User: What is the target, and where does the antibody sit on it?

Expert: The target is glutaredoxin 2 from Gammaproteobacteria. The modelled site spans several loops, a stretch of beta strand and a few helix residues. Every binding outcome here comes from a prediction, and the structures too are computed rather than measured.

User: Here is the target sequence: MKPAVTLYHRDGCHLCERMLHELCSLRDELGFEIREVDIDEDPALRQRFHAKIPVLAVGEEILCCHFLDERGLRLELAGD

And here is the starting antibody Fv: VH: QVQLVQSGAEVKKPGASVKVSCKGSGYTFTDHNIHWVRQAPGQRLEWIGEIDPHYGDAYYNQKFKGRVTLTVDISASTAYMELSSLRSEDTAVYYCARLSYLDKRAPGLDVWGQGTLVTVSS VL: DVVMTQSPLSLPVTPGEPASISCRSSQSLVLINGNNFLNWYLQKPGQSPQLLIYGVSNRASGVPDRFSGSGSGTDFTLKISRVEAEDVGVYYCMQNFETPYTFGQGTKVEIK

Structure prediction before any mutation:
Amino acid sequence: MKPAVTLYHRDGCHLCERMLHELCSLRDELGFEIREVDIDEDPALRQRFHAKIPVLAVGEEILCCHFLDERGLRLELAGD
Amino acid sequence: QVQLVQSGAEVKKPGASVKVSCKGSGYTFTDHNIHWVRQAPGQRLEWIGEIDPHYGDAYYNQKFKGRVTLTVDISASTAYMELSSLRSEDTAVYYCARLSYLDKRAPGLDVWGQGTLVTVSS
Amino acid sequence: DVVMTQSPLSLPVTPGEPASISCRSSQSLVLINGNNFLNWYLQKPGQSPQLLIYGVSNRASGVPDRFSGSGSGTDFTLKISRVEAEDVGVYYCMQNFETPYTFGQGTKVEIK
């Protein structure tokens, strides 16, 4: 019953590495799983997200781009 | 101080090509996408495309795909837009602009070049 | 393509009076965290566009506090609380949510 968050990223993306680090530091407290998706492996994802990475989604909905919105993440995960 | 400086005005005949340069200074050139926007006389601003100097990827408004090529020369901190098969309707001022994620919240074109007038006439 | 529609297209104002410009998008520009990908630009006579407001309501560096933005989703407003002579020019809204990025028609603000 752990919610999943999806991080869309690319190799060489410093902001992506930072967001992943921040997500890892929150994972135990908030109880979510991190799914990493490399946008260069899918041309449709690359077209959609190239200018927005890192993109963080909760389920199928995009929560934030470029920088982690920790308050938004906490609110979204609390919605049971 | 962050600046984008564009090449000078051009007069072209239909069917020719034009290449406009945009030199960035005062910032790390590879940290920001460069967007190209044009404005024909009496018309709204129109997005042409963007290029990511870090990855080398260019993305185009489909209206211009096949006629526009965006490139960069990182060592010169310069972006280029080449538009081919020119028509009279391509007469416009062409701008380059830098994309930033402002206040870590939202993107914006925060620095614009001075514009390059391209006139296409017989 | 996302269509951006501004009104009015022409806005003559008296200095010191307020001004209000509407922008409507053909689809929502908001993420689930509440952020909207809607910007405002000012193009003064003979100049390049300059960023005025980003993310609906945030003033760009150096922009006076008489400028404010509001709205969400598909309906957005730019307000100038007290118009000054230096505020004349054409105001554009722009979405950068989905490519191709698109601008409104522009609203020409003039001193009458």

Numbering is sequential along each chain. Antibody residues are marked heavy or light, and all others belong to the target.

Light Leu31 rests against Ile62 and Cys64. Is light leucine 31 to histidine a neutral change for binding?

Expert: No, it is predicted to be very detrimental. The candidate has no reliable pose, but polar histidine probably suits this hydrophobic stretch of strand poorly.

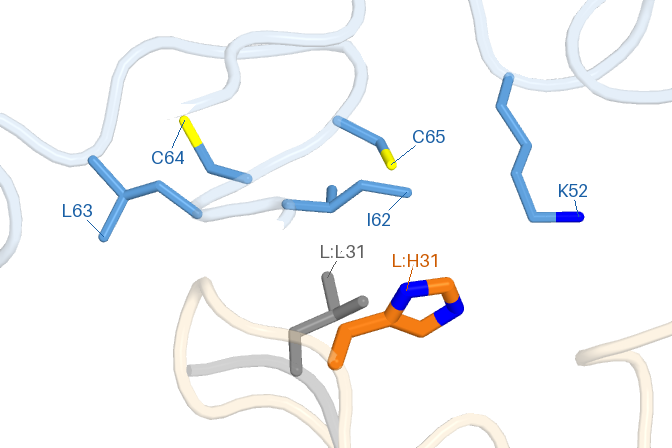
Light leucine 31 to histidine, overlaid on the baseline pose near Ile62 and Cys64, with the old side chain gray, the new one orange and target residues blue. In every panel, a dashed line is a polar contact in that particular model; the discussion ignores those that don't recur across predictions.

User: Heavy Tyr59 leans on His50. If heavy tyrosine 59 to proline were the only difference from the baseline, would binding remain the same?

Expert: No, it is expected to decrease, and the pose becomes uncertain. Proline removes the aromatic ring and constrains the backbone, and either could hurt.

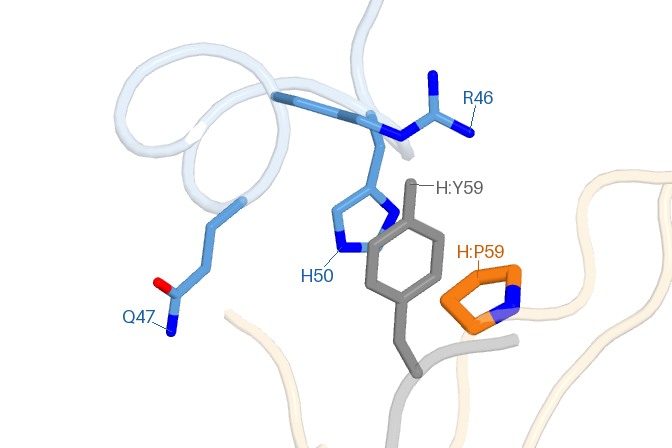
Heavy tyrosine 59 to proline, near Arg46, Gln47 and His50.

User: Heavy Tyr101 contacts Cys65, His66 and Phe67. Next to light Leu31, light Ile32 touches Glu61, Ile62, Leu63 and Glu76, and pairs its backbone with Ile62. Could heavy tyrosine 101 to phenylalanine, light leucine 31 to aspartate and light isoleucine 32 to serine together weaken the interaction?

Expert: Yes, they are predicted to weaken it greatly, leaving no dependable pose. Losing two hydrophobic side chains at the strand is a plausible cause, though the three effects are mixed together.

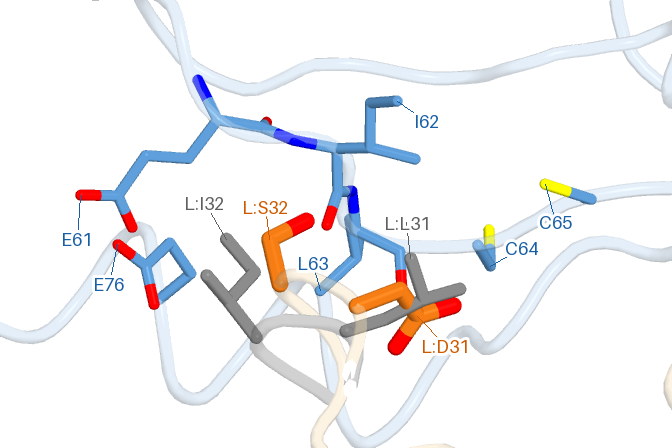
Light isoleucine 32 to serine and light leucine 31 to aspartate, overlaid on the baseline pose near Ile62, Leu63 and Cys64.

User: Heavy Asp57 forms salt bridges with Arg10 and Arg46, heavy Lys104 touches Phe67 near the like-charged Arg18, and light Phe37 grazes Lys52 and Cys65. What do heavy aspartate 57 to serine, heavy lysine 104 to asparagine and light phenylalanine 37 to tyrosine do to the strength of the complex?

Expert: They weaken it in the prediction, and the new contacts are unclear. Serine cannot keep the salt bridges, but the other replacements may share the blame.

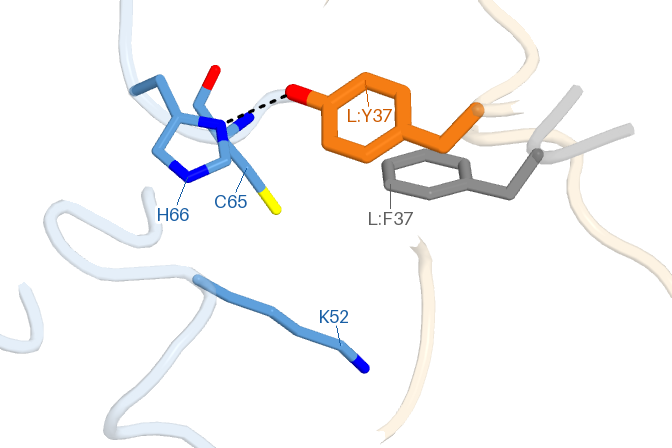
Light phenylalanine 37 to tyrosine, near Lys52, Cys65 and His66.

User: Back at the contact with Ile62 and Cys64, is binding diminished by light leucine 31 to valine?

Expert: Yes, predicted binding is sharply diminished, with no settled pose. Valine is hydrophobic but shorter and branched nearer the backbone, so leucine's reach and shape seem to matter too.

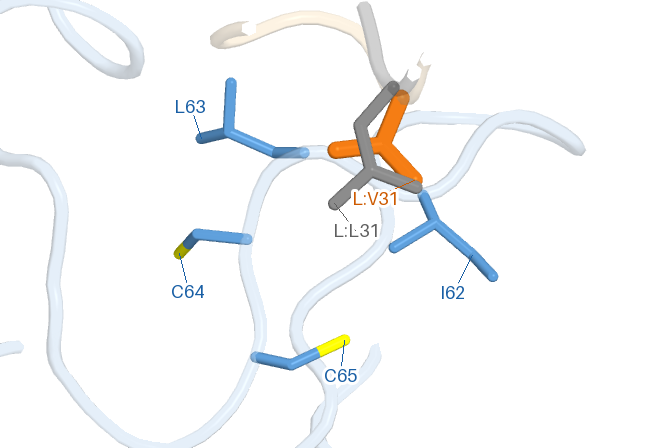
Light leucine 31 to valine, near Ile62, Leu63 and Cys64.

User: Heavy Tyr55 lies against Arg10 and hydrogen-bonds to the backbone of Asp11 and Cys13. Heavy Asp57 and heavy Tyr59 still meet the two arginines and His50. Is combining heavy tyrosine 55 to tryptophan, heavy aspartate 57 to glycine and heavy tyrosine 59 to histidine neutral?

Expert: No, it is computed to be detrimental. No trustworthy pose emerges. Losing the hydrogen bonds and salt bridges may contribute, but no single replacement can be blamed.

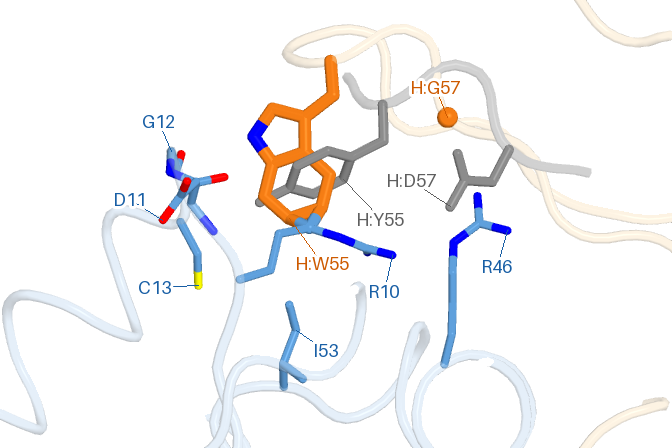
Heavy tyrosine 55 to tryptophan and heavy aspartate 57 to glycine, near Arg10, Asp11, Cys13 and Arg46.

User: Light Ile32 sits against Glu61, Ile62, Leu63 and Glu76. With light isoleucine 32 to leucine as the only difference, would binding remain the same?

Expert: No, it is predicted to increase, and this candidate becomes the baseline. Leucine keeps the same partners and the backbone hydrogen bond with Ile62, while light Phe37 settles against Cys65. Its different branching may fit better, though the contacts barely explain the gain.

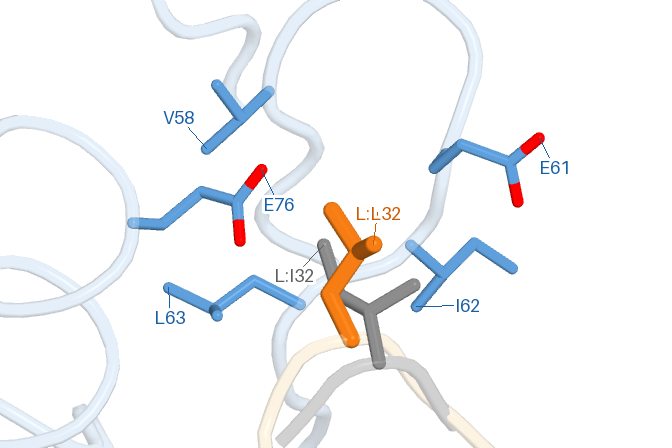
Light isoleucine 32 to leucine, near Glu61, Ile62, Leu63 and Glu76.

User: Heavy Asn33 brushes Ala51, heavy Tyr55 holds the Arg10 loop, and light Leu31 now touches Ile62 and Leu63. Could heavy asparagine 33 to tryptophan, heavy tyrosine 55 to glutamate and light leucine 31 to tryptophan weaken the interaction?

Expert: Yes, a large loss is expected, and the antibody cannot be placed with confidence. Two bulky tryptophans may crowd the interface, and glutamate gives up the ring against Arg10.

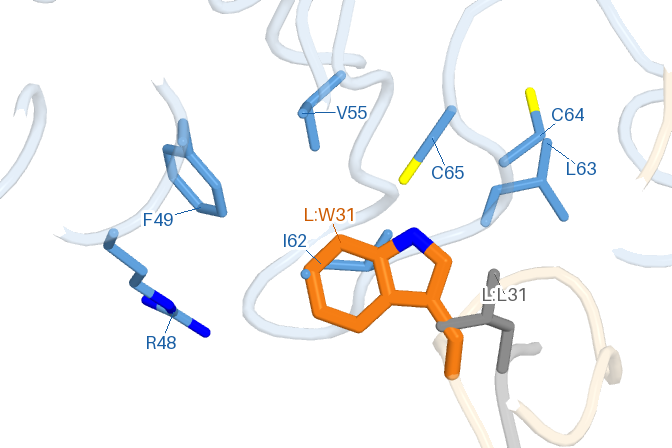
Light leucine 31 to tryptophan, overlaid on the baseline pose near Phe49, Ile62 and Leu63.

User: Light Thr99 only just reaches Gln47. What does light threonine 99 to glutamate do to the strength of the complex?

Expert: It strengthens the modelled complex and is carried forward. Glutamate hydrogen-bonds to Gln47 and His50, probably thanks to its length. Elsewhere, light Leu31 regains Cys64, light Asn33 and light Asn96 add backbone hydrogen bonds with Leu63 and Lys52 respectively, and light Tyr101 loses its bond to Lys52. The benefit may therefore be spread across the interface.

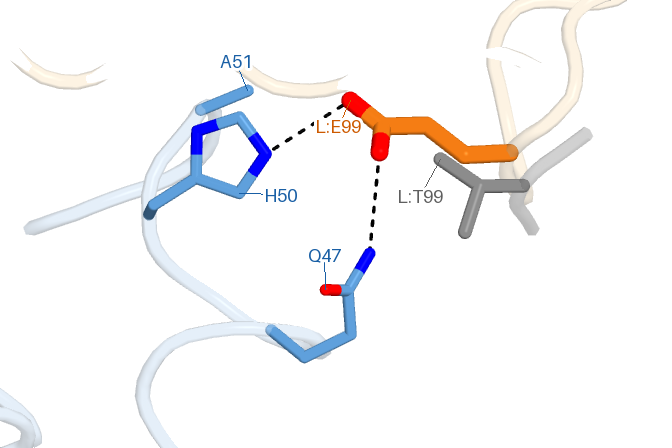
Light threonine 99 to glutamate, near Gln47 and His50.

User: Heavy Tyr101 now touches His66 and Phe67 and hydrogen-bonds to His66. Is binding diminished by heavy tyrosine 101 to phenylalanine?

Expert: No, predicted binding is about the same, and the baseline stays. The ring keeps both contacts, although the hydrogen bond goes, as does that of light Asn96 to Lys52. The hydroxyl appears dispensable, which points to the light replacements as the trouble in the earlier candidate containing this change.

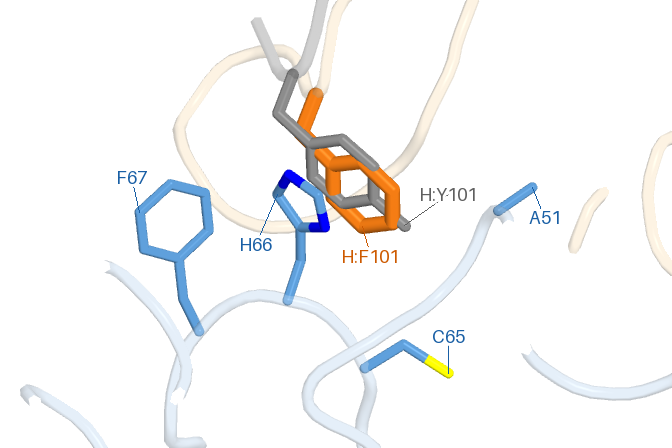
Heavy tyrosine 101 to phenylalanine, near His66 and Phe67.

User: Heavy Leu99, heavy Leu102 and light Val56 make no lasting target contact. Is the combination of heavy leucine 99 to arginine, heavy leucine 102 to proline and light valine 56 to alanine neutral?

Expert: No, it is predicted to be beneficial, and all three join the baseline. Arginine hydrogen-bonds to the backbone of Ala51, while the other two still lack steady contact. That bond is a plausible reason, but proline might also stiffen its loop, and none is tested alone.

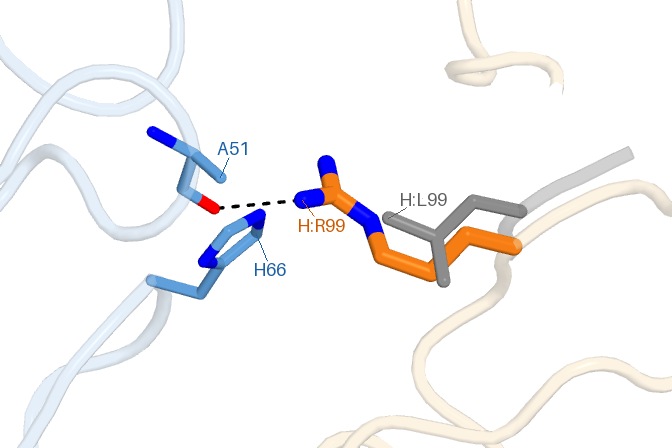
Heavy leucine 99 to arginine, near Ala51 and His66.

User: Light Leu32 nestles against Glu61, Ile62, Leu63 and Glu76. If light leucine 32 to histidine were the only difference, would binding remain the same?

Expert: No, it is expected to decrease. Histidine keeps the backbone pairing and adds a hydrogen bond to Glu76, but stops packing against Ile62, and light Leu31 loses Leu63. Hydrophobic fit seems worth more here than an extra polar bond.

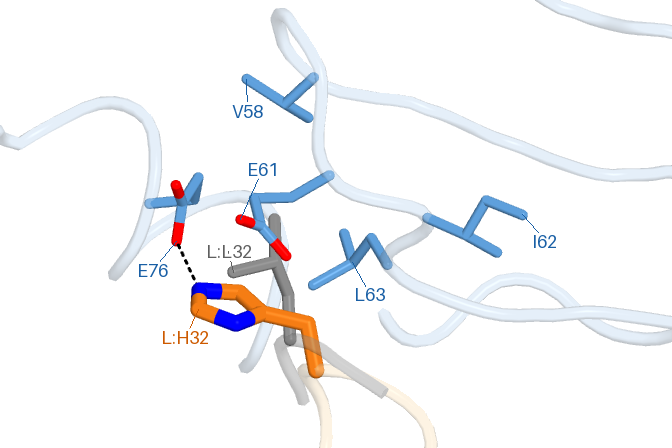
Light leucine 32 to histidine, near Ile62, Leu63 and Glu76.

User: Heavy Tyr59 still rests on His50. Could heavy tyrosine 59 to leucine weaken the interaction?

Expert: Yes, the prediction is weaker binding. Leucine touches His50, but heavy Glu50 loses that contact, light Leu31 loses Cys64 and light Phe37 loses Cys65. New hydrogen bonds from heavy Tyr55 to the Gly12 backbone and from light Tyr101 to Lys52 apparently do not compensate. Since proline also fares worse, the tyrosine may help seat both chains.

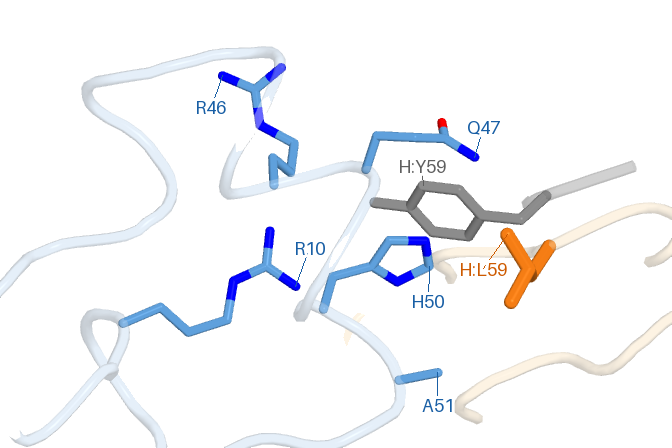
Heavy tyrosine 59 to leucine, near Arg46, Gln47 and His50.

User: Heavy Asp57 now has its salt bridge with Arg10 alone. What does heavy aspartate 57 to tyrosine do to the strength of the complex?

Expert: It weakens the computed complex. Tyrosine lies against Arg10 without pairing its charge, and heavy His54 and heavy Tyr55 lose their bonds to the backbone of Gly12 and Cys13 respectively. The salt bridge probably helps align these loops, consistent with the losses in candidates carrying serine or glycine here.

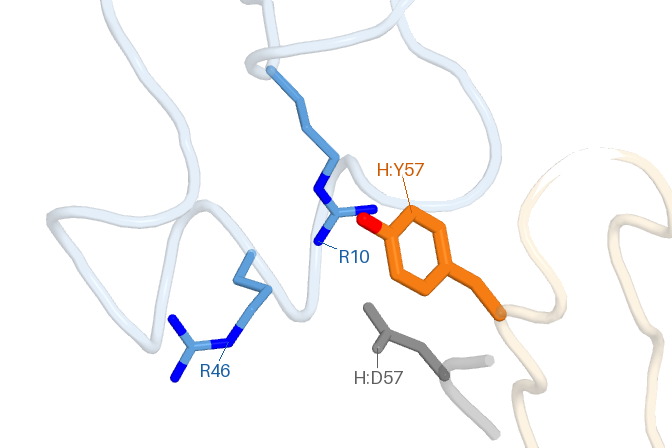
Heavy aspartate 57 to tyrosine, near Arg10 and Arg46.

User: Heavy Arg99 bonds to Ala51, light Phe37 touches Cys65, and light Glu99 bonds to Gln47 and His50. Is binding diminished with heavy arginine 99 to tyrosine, light phenylalanine 37 to leucine and light glutamate 99 to glutamine?

Expert: Yes, predicted binding is greatly diminished. Tyrosine merely skims Ala51, leucine trades Cys65 for a faint touch on Lys52, and light Leu31 loses Leu63 and Cys64. Glutamine keeps both hydrogen bonds, so the other two replacements are likelier causes, though neither is isolated.

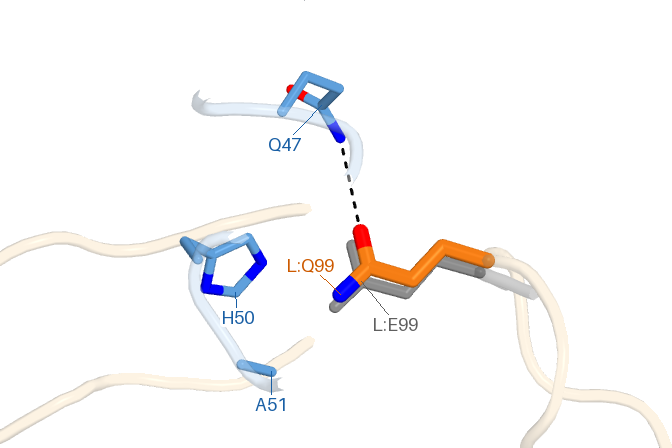
Light glutamate 99 to glutamine, near Gln47, His50 and Ala51.

User: Heavy Ala106 has no consistent contact with the target. Is heavy alanine 106 to glutamate a neutral change?

Expert: No, it is predicted to be beneficial and enters the baseline. Glutamate lies against His66 and hydrogen-bonds to it, heavy Pro102 also meets His66, and heavy Tyr59 gains Arg46. Heavy Tyr101 gives up packing with His66 and Phe67, and light Phe37 with Cys65. The new hold on the histidine presumably outweighs these losses.

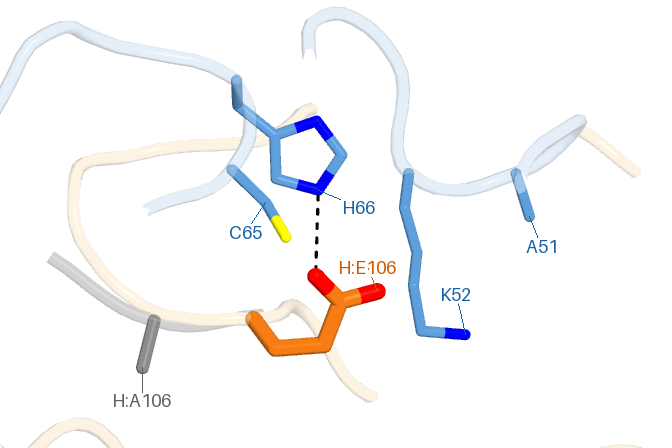
Heavy alanine 106 to glutamate, near Lys52, Cys65 and His66.

User: Heavy Tyr55 still touches Arg10 and bonds to the backbone of Asp11 and Cys13. With only heavy tyrosine 55 to phenylalanine, would binding remain the same?

Expert: Yes, it is expected to stay about the same, so the baseline keeps tyrosine. Phenylalanine loses the hydrogen bonds but fits against Arg10, Gly12 and Cys13, which suggests that ring packing is enough.

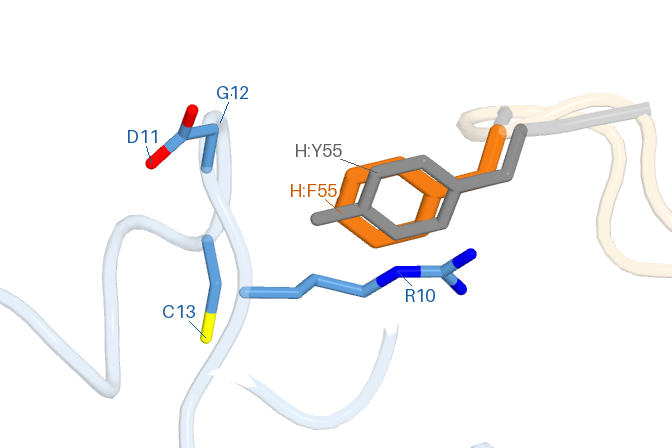
Heavy tyrosine 55 to phenylalanine, near Arg10, Asp11, Gly12 and Cys13.

User: Light Glu99 hydrogen-bonds to Gln47 and His50 and also leans on His50. Could light glutamate 99 to serine weaken the interaction?

Expert: That is unlikely, as predicted binding stays similar, and the baseline is unchanged. Serine hardly reaches Gln47. The contacts do not explain why glutamate beats threonine earlier yet only matches serine here, though the intervening replacements may make its bonds less important.

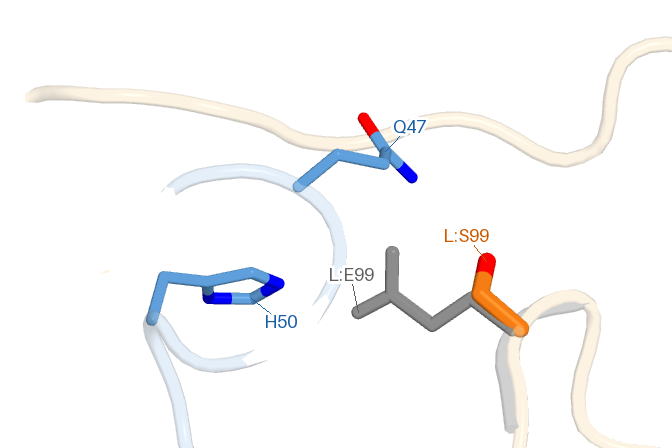
Light glutamate 99 to serine, near Gln47 and His50.

User: Which design comes out best overall?

Expert: The current baseline, which is predicted to bind far better than the start. It carries light isoleucine 32 to leucine, light valine 56 to alanine, light threonine 99 to glutamate, heavy leucine 99 to arginine, heavy leucine 102 to proline and heavy alanine 106 to glutamate, and its interface is modelled with confidence.

Its sequence is: VH: QVQLVQSGAEVKKPGASVKVSCKGSGYTFTDHNIHWVRQAPGQRLEWIGEIDPHYGDAYYNQKFKGRVTLTVDISASTAYMELSSLRSEDTAVYYCARRSYPDKREPGLDVWGQGTLVTVSS VL: DVVMTQSPLSLPVTPGEPASISCRSSQSLVLLNGNNFLNWYLQKPGQSPQLLIYGASNRASGVPDRFSGSGSGTDFTLKISRVEAEDVGVYYCMQNFEEPYTFGQGTKVEIK

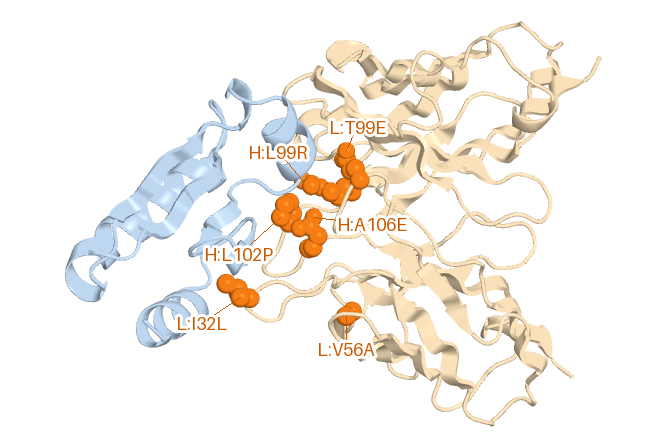
The whole final complex, with the target pale blue, the antibody pale orange and the side chains that differ from the start as orange spheres.

User: What does this target want from a binder?

Expert: Along the strand from Glu61 to Cys64, the predictions favor well-fitted hydrophobic side chains, namely leucine at light 31 and light 32, beside the hydrogen bonds of light Asn33. At the Arg10 loop they favor a negative charge at heavy 57 and accept tyrosine or phenylalanine at heavy 55. They also favor tyrosine at heavy 59 against His50, glutamate at heavy 106 reaching His66 and, less certainly, arginine at heavy 99 reaching the Ala51 backbone. Light 99 takes glutamate or serine in the final setting, and heavy 101 seems not to need its hydroxyl.

The predictions argue against histidine at light 31 or light 32, shortening light 31 to valine, removing the ring at heavy 59 and giving up the charge at heavy 57. They also warn against gaining a hydrogen bond at the cost of packing along the strand.